Client: The target is an AsnC-like helix-turn-helix protein from Defluviimonas, possibly just one domain of it: MRCVFVQFRCHPGQTYGVADAIYDREVVSELYSTSGEYDLMAKVYVPEDADVGHWLNEKLFDIPGISRTLTTMTFRAF

The starting nanobody, numbered sequentially along the chain, is: QVQLQESGGGLVQPGGSLTLSCAASGYDFGHSGMGWFRQAPGKENEGVAAISFFGSIITYADSVKGRFTISRDNAKDTVYLRMNSLKPEDTAIYYCASGFRASRLDSTPSYWGQGTQVTVSS

Consultant: The structures and changes in binding I describe are all computed predictions, not measurements.

Client: What does S32N + R101A do to the nanobody?

Consultant: Predicted affinity rises. In CDR1, Asn32 grazes target Tyr23, where serine had no steady contact. In CDR3, Ala101 still rests against target Asp24 and Glu26, but gives up arginine's salt bridge to Glu26 and hydrogen bond to the Asp24 backbone. Those bonds appear dispensable, and this becomes the working design.

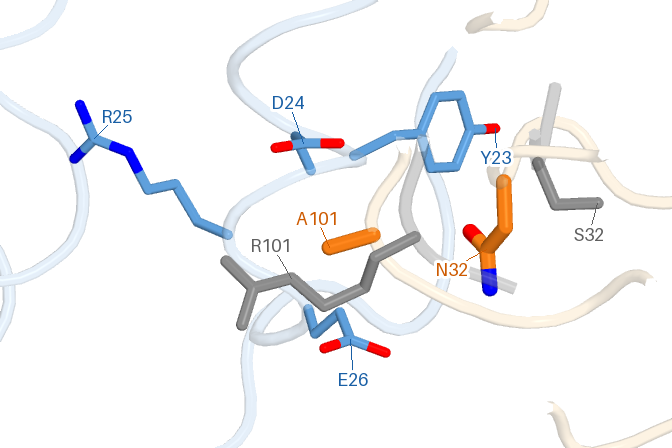
S32N + R101A beside target Tyr23, Asp24 and Glu26, with old side chains gray, new ones orange and target residues blue. Only one of the repeated predictions is pictured each time, with dashes for its possible hydrogen bonds; only those that persist from model to model count as bonds in the text.

Client: And F29S + H31I, both in CDR1?

Consultant: Predicted affinity is essentially unchanged, so neither is kept. Position 31 trades histidine's contact with target Tyr23 for isoleucine's with target Leu31, perhaps an even exchange. Position 29 makes no steady contact either way.

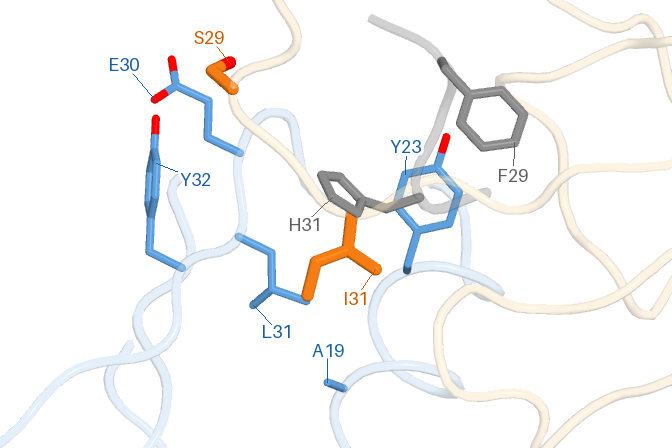
F29S + H31I near target Tyr23, Leu31 and Tyr32.

Client: What about S103N in CDR3?

Consultant: Predicted affinity falls. Ser103 hydrogen-bonds to target Asp24 through both backbone and side chain, while asparagine retains only the backbone bond. The short hydroxyl probably sits at a distance from the carboxylate that the longer amide cannot match.

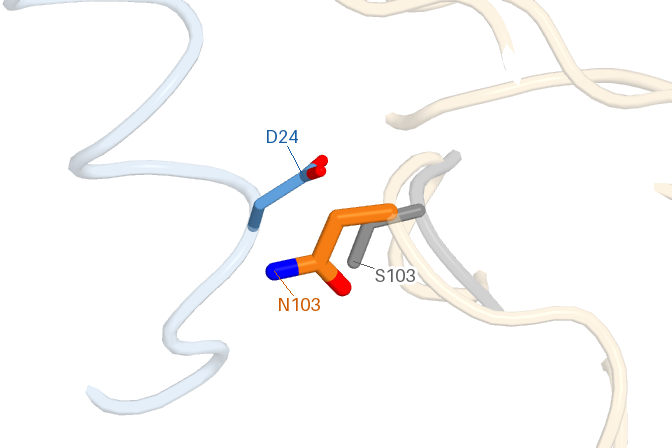
S103N with target Asp24.

Client: How does H31L + G55Y + A102K fare?

Consultant: Predicted affinity falls sharply, and the complex has no reliable arrangement. In the working design, His31 lies against target Tyr23, while the backbones of Gly55 and Ala102 bond to target Asp20 and Asp24. Larger side chains might disturb those close approaches, but I cannot single out a mutation.

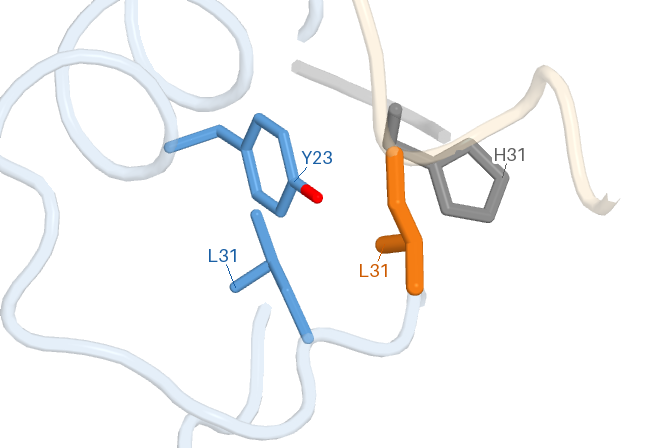
H31L near target Tyr23 and Leu31.

Client: Suppose we make G33T + S56T + D106G?

Consultant: Predicted affinity rises, and all three join the working design. In CDR2, Thr56 preserves serine's backbone and hydroxyl bonds to target Asp20 and, with its extra methyl, now meets target Gly17. Thr33 lightly touches target Tyr23 and Asp24, which glycine did not. Position 106 has no steady contact before or after, though removing an acid may suit this acidic surface. Their separate contributions are unknown.

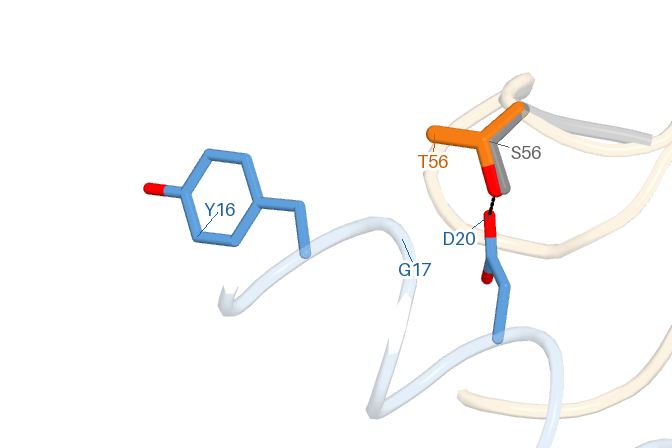
S56T with target Tyr16, Gly17 and Asp20.

Client: What happens with N32W + F54W + A101N?

Consultant: There is a large fall in predicted affinity, with no dependable docking. Phe54 normally fits against Tyr16, Ala19 and Asp20 on the target helix, with Asn32 against target Tyr23 and Ala101 against target Glu26. Every replacement is bigger, so crowding is plausible, though its location is unclear.

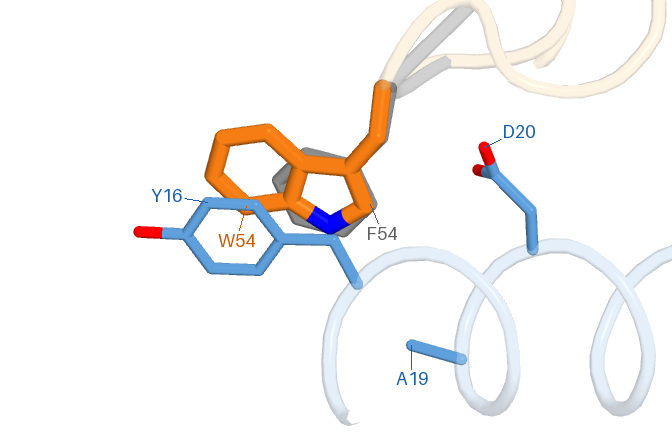
F54W beside target Tyr16, Ala19 and Asp20.

Client: And S52N + A101H?

Consultant: Predicted affinity falls steeply here too, leaving the binding geometry uncertain. Ser52 in CDR2 sits against target Asp20 and hydrogen-bonds to it. Asparagine may be too long for that spot, or histidine may fit poorly where Ala101 meets target Glu26.

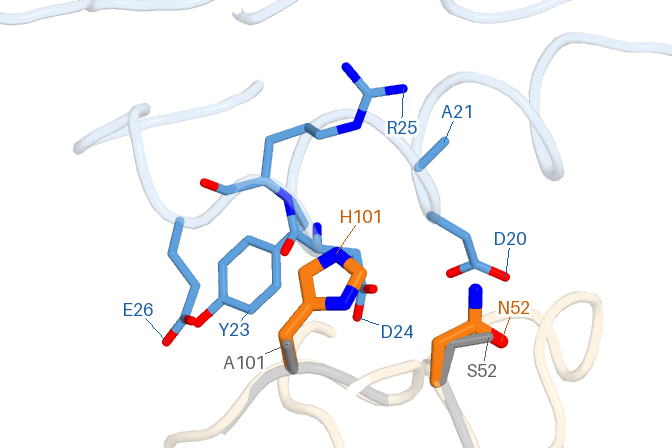
S52N + A101H laid onto the earlier design's pose, near target Asp20, Asp24 and Glu26.

Client: What comes of G55R + T56Y + A101S?

Consultant: Predicted affinity holds about level, so the working design stays. Arg55 keeps glycine's backbone bond to target Asp20, showing that this position can take a large residue. Tyr56 loses threonine's side-chain bond to Asp20 but spreads over target Tyr16, Gly17 and Asp20. Ser101 swaps contact with target Glu26 for a hydrogen bond to Asp24. Gains and losses may cancel.

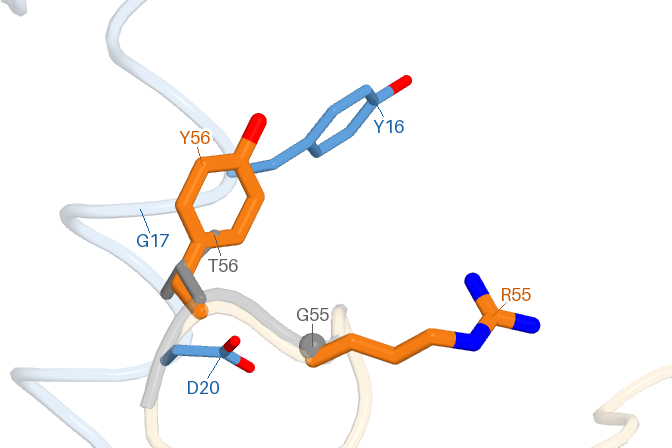
G55R + T56Y with target Tyr16, Gly17 and Asp20.

Client: What if arginine returns alone, as A101R?

Consultant: Predicted affinity falls, even though the salt bridge to target Glu26 and the bond to the target's Asp24 backbone both return. Alanine merely rests against Glu26. Perhaps immobilizing a long, flexible side chain and stripping away its water costs more than those bonds repay. Complementary charges do not guarantee a gain.

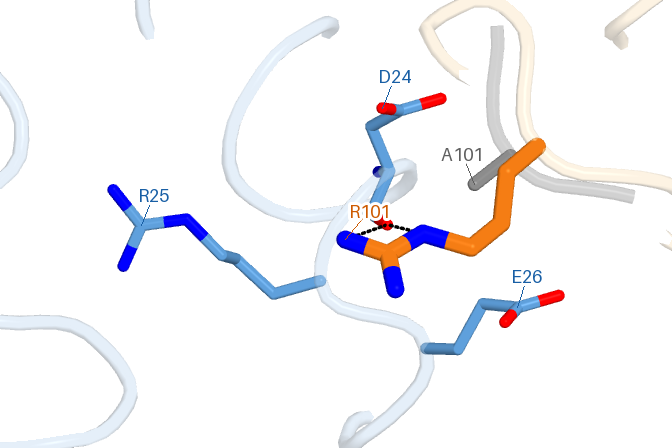
A101R beside target Asp24, Arg25 and Glu26.

Client: How about F29S + H31I + F100L?

Consultant: This time predicted affinity rises, and all three carry forward. Where His31 only skimmed target Tyr23, Ile31 forms a backbone-to-backbone hydrogen bond with Leu31 of the target strand and nestles against target Leu31 and Tyr32. A branched, hydrophobic residue suits such a strand edge. Ser29 now brushes target Tyr32, and binder Thr33 settles against Tyr23. In CDR3, Leu100 grazes Tyr23, whereas phenylalanine grazed target Glu26. The same CDR1 pair was neutral earlier, so Leu100 or the mutations adopted since may enable this fit.

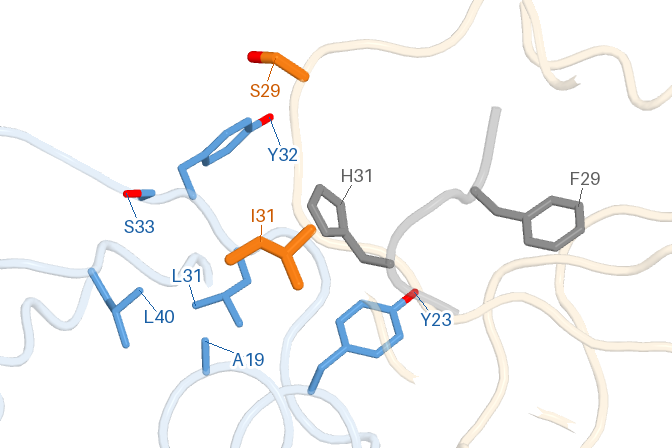
F29S + H31I with target Tyr23, Leu31, Tyr32 and Ser33.

Client: What does G30L + F53I + R104H give?

Consultant: A large fall in predicted affinity. Leu30 loses glycine's light touch on target Leu31 and Tyr32, and His104 loses arginine's salt bridge to target Glu26. Ile53 retains the backbone bond to target Asp20 and adds contact with Tyr23, but binder Ile31 loses both its bond and its packing on the target strand. That detachment could explain much of the loss.

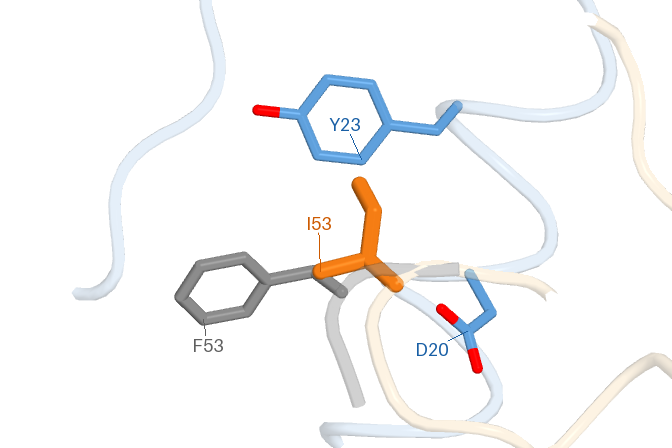
F53I near target Asp20 and Tyr23.

Client: And T56A by itself?

Consultant: Predicted affinity falls. Alanine still touches target Asp20 and bonds to it through the backbone, but lacks threonine's hydroxyl bond and its reach to target Tyr16 and Gly17. Tyrosine also lacked that bond in a variant that held level, so broader packing may compensate for it. Alanine offers neither.

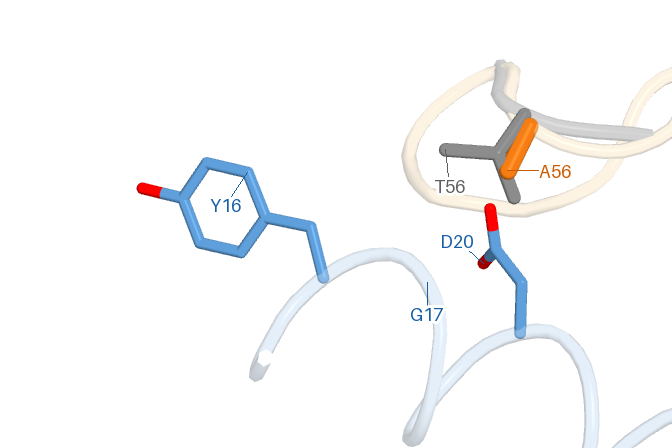
T56A with target Tyr16, Gly17 and Asp20.

Client: What about N32Y in the binder's CDR1?

Consultant: Predicted affinity rises, and the tyrosine enters the working design. Asn32 was only skimming target Tyr23, whereas the new ring lies against it. An aromatic face probably covers that residue better than a small polar amide can. The earlier tryptophan came with other mutations, so it sets no firm size limit.

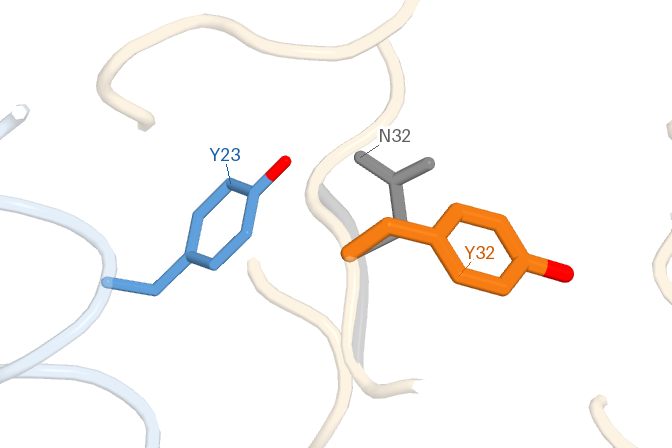
N32Y beside target Tyr23.

Client: How does S29R + S52D turn out?

Consultant: Predicted affinity falls a long way, and no trustworthy complex emerges. Ser29 only brushes target Tyr32, but Ser52 hydrogen-bonds to target Asp20. Aspartate there would put like charges together, making it the likelier cause, although Arg29 may contribute.

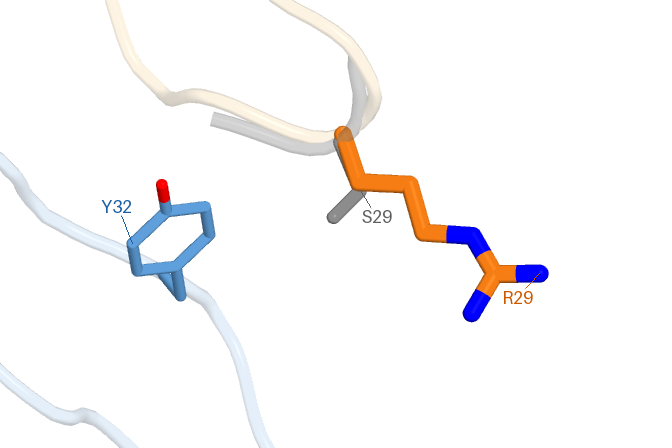
S29R laid onto the earlier design's pose, near target Tyr32.

Client: And going back with L100F?

Consultant: Predicted affinity falls, which supports keeping leucine. Both residues graze target Tyr23, and phenylalanine also grazes Glu26, so the contacts do not explain the difference.

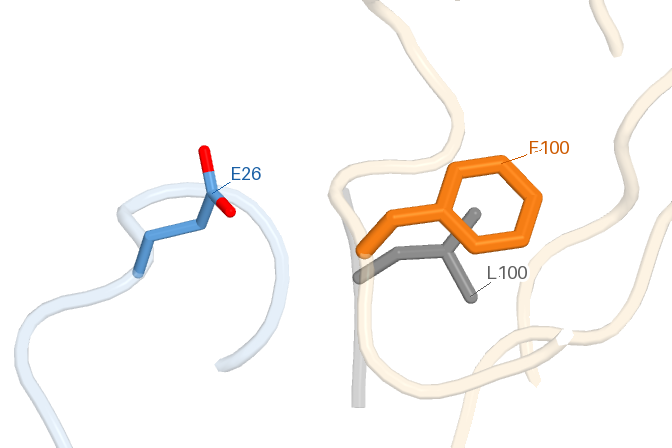
L100F near target Glu26.

Client: What is the result of S52K + A102Y?

Consultant: A steep fall in predicted affinity, without a convincing bound position. Lysine complements the charge of target Asp20, but is much longer than the serine bonded there. Tyrosine adds bulk where Ala102 brings its backbone up to target Asp24. Either could obstruct the fit.

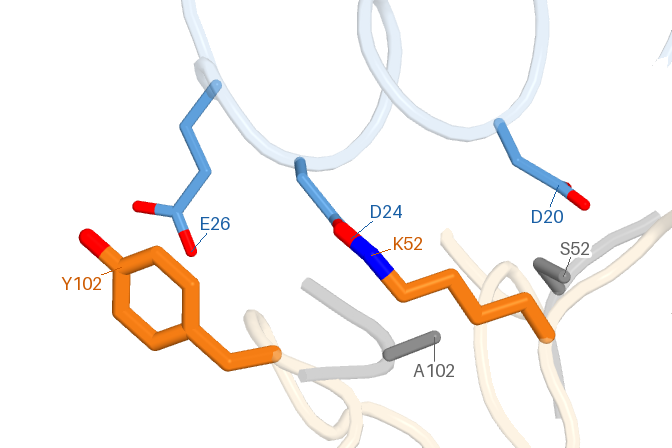
S52K + A102Y with target Asp20, Asp24 and Glu26.

Client: How about S52A + F53I + A101M?

Consultant: Predicted affinity falls markedly. Ala52 touches target Asp20 but cannot make serine's hydrogen bond. Met101 keeps alanine's contact with target Glu26 and loses that with Asp24. Ile53 retains its backbone bond to Asp20 and reaches target Tyr23, while binder Ile31 again lets go of the target strand. Both variants containing F53I show that detachment, suggesting Phe53 helps position CDR1, though neither isolates it.

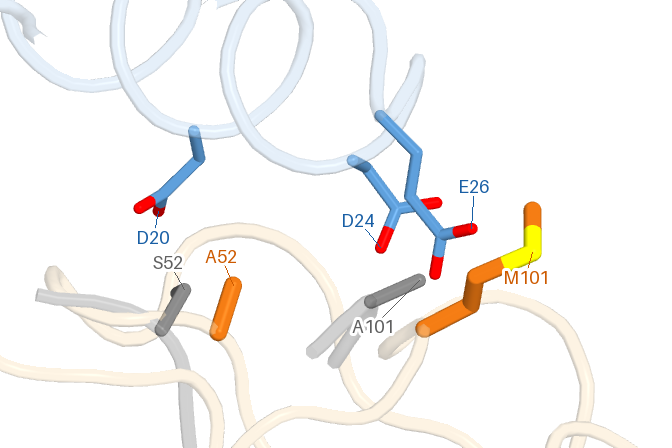
S52A + A101M beside target Asp20, Asp24 and Glu26.

Client: And A102Y alone?

Consultant: Predicted affinity falls heavily, and the docking is again unreliable. Alanine's backbone bond to target Asp24 probably requires an approach too close to accommodate a ring. This mutation is enough to account for the earlier S52K + A102Y result, so that variant says little about Lys52.

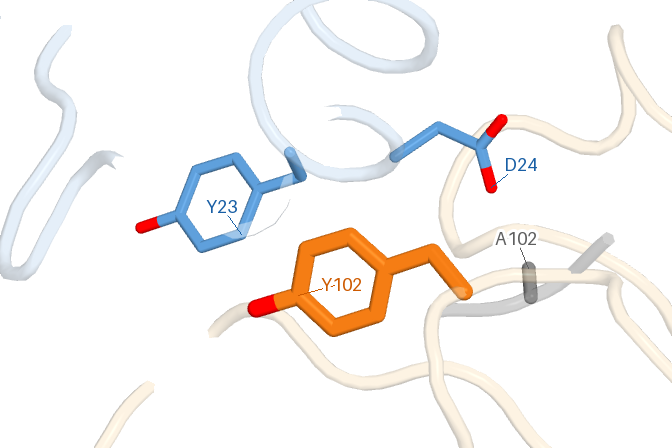
A102Y near target Tyr23 and Asp24.

Client: What does S29D + I31T + S103L do?

Consultant: It brings a large fall in predicted affinity, with no credible arrangement to inspect. Leucine removes the Ser103 hydroxyl that bonds to target Asp24. Threonine offers less hydrophobic surface than Ile31, which lies along target Leu31, Tyr32 and Ser33. Aspartate adds charge where Ser29 brushes target Tyr32. Any of these could contribute.

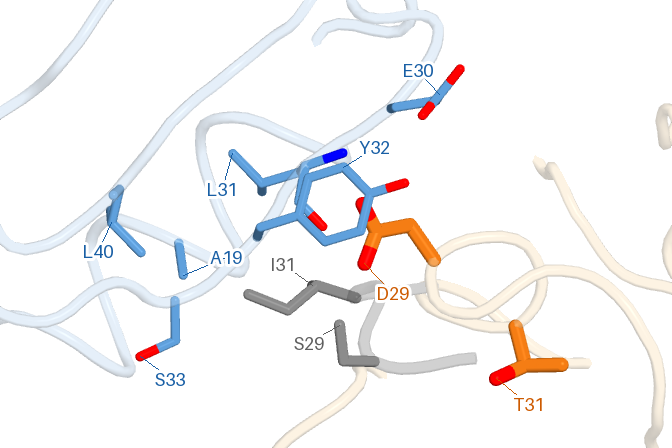
S29D + I31T laid onto the earlier design's pose, near target Leu31, Tyr32 and Ser33.

Client: Which design comes out best overall?

Consultant: The working design that gained N32Y. Relative to the start, it carries F29S + H31I + S32Y + G33T + S56T + F100L + R101A + D106G. Its predicted affinity is far higher, and its interface is modelled with confidence.

Its sequence is: QVQLQESGGGLVQPGGSLTLSCAASGYDSGIYTMGWFRQAPGKENEGVAAISFFGTIITYADSVKGRFTISRDNAKDTVYLRMNSLKPEDTAIYYCASGLAASRLGSTPSYWGQGTQVTVSS

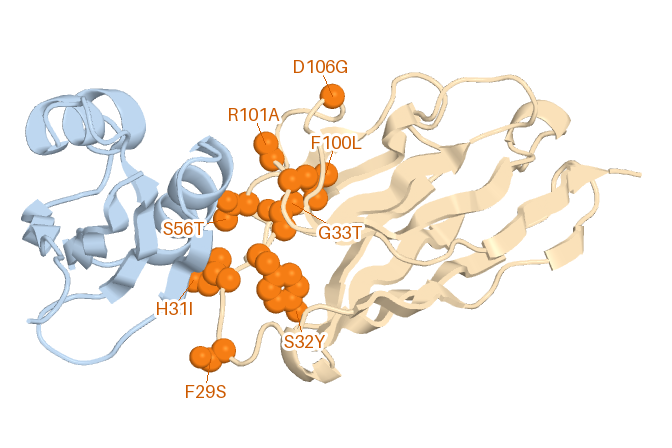
The whole final complex, with the target pale blue, the binder pale orange and side chains that differ from the start as orange spheres.

Client: So what does this target want from a binder?

Consultant: The predictions favor close hydrogen bonding around its helical Asp20 and Asp24. CDR2 surrounds Asp20 with the backbone of residues 53 to 56 and the hydroxyls of Ser52 and Thr56, while Phe54 covers target Tyr16 and Ala19, and Ile57 spans both aspartates. CDR3 holds Asp24 with a small Ala102 and the backbone and hydroxyl of Ser103. Nearby, binder Arg104 and Ser107 engage target Glu26.

They also favor nonpolar packing from CDR1: a branched Ile31 along the target strand, and the binder's Tyr32 and Thr33 against target Tyr23. Leucine is preferred to phenylalanine at binder position 100, and alanine to arginine at 101, despite the salt bridge on offer.

On the binder, the predictions argue most directly against a bulky ring at 102, asparagine at 103 and trimming 56 to alanine. Replacing Ser52 or Phe53 also looks risky, though that evidence comes only from combined mutations.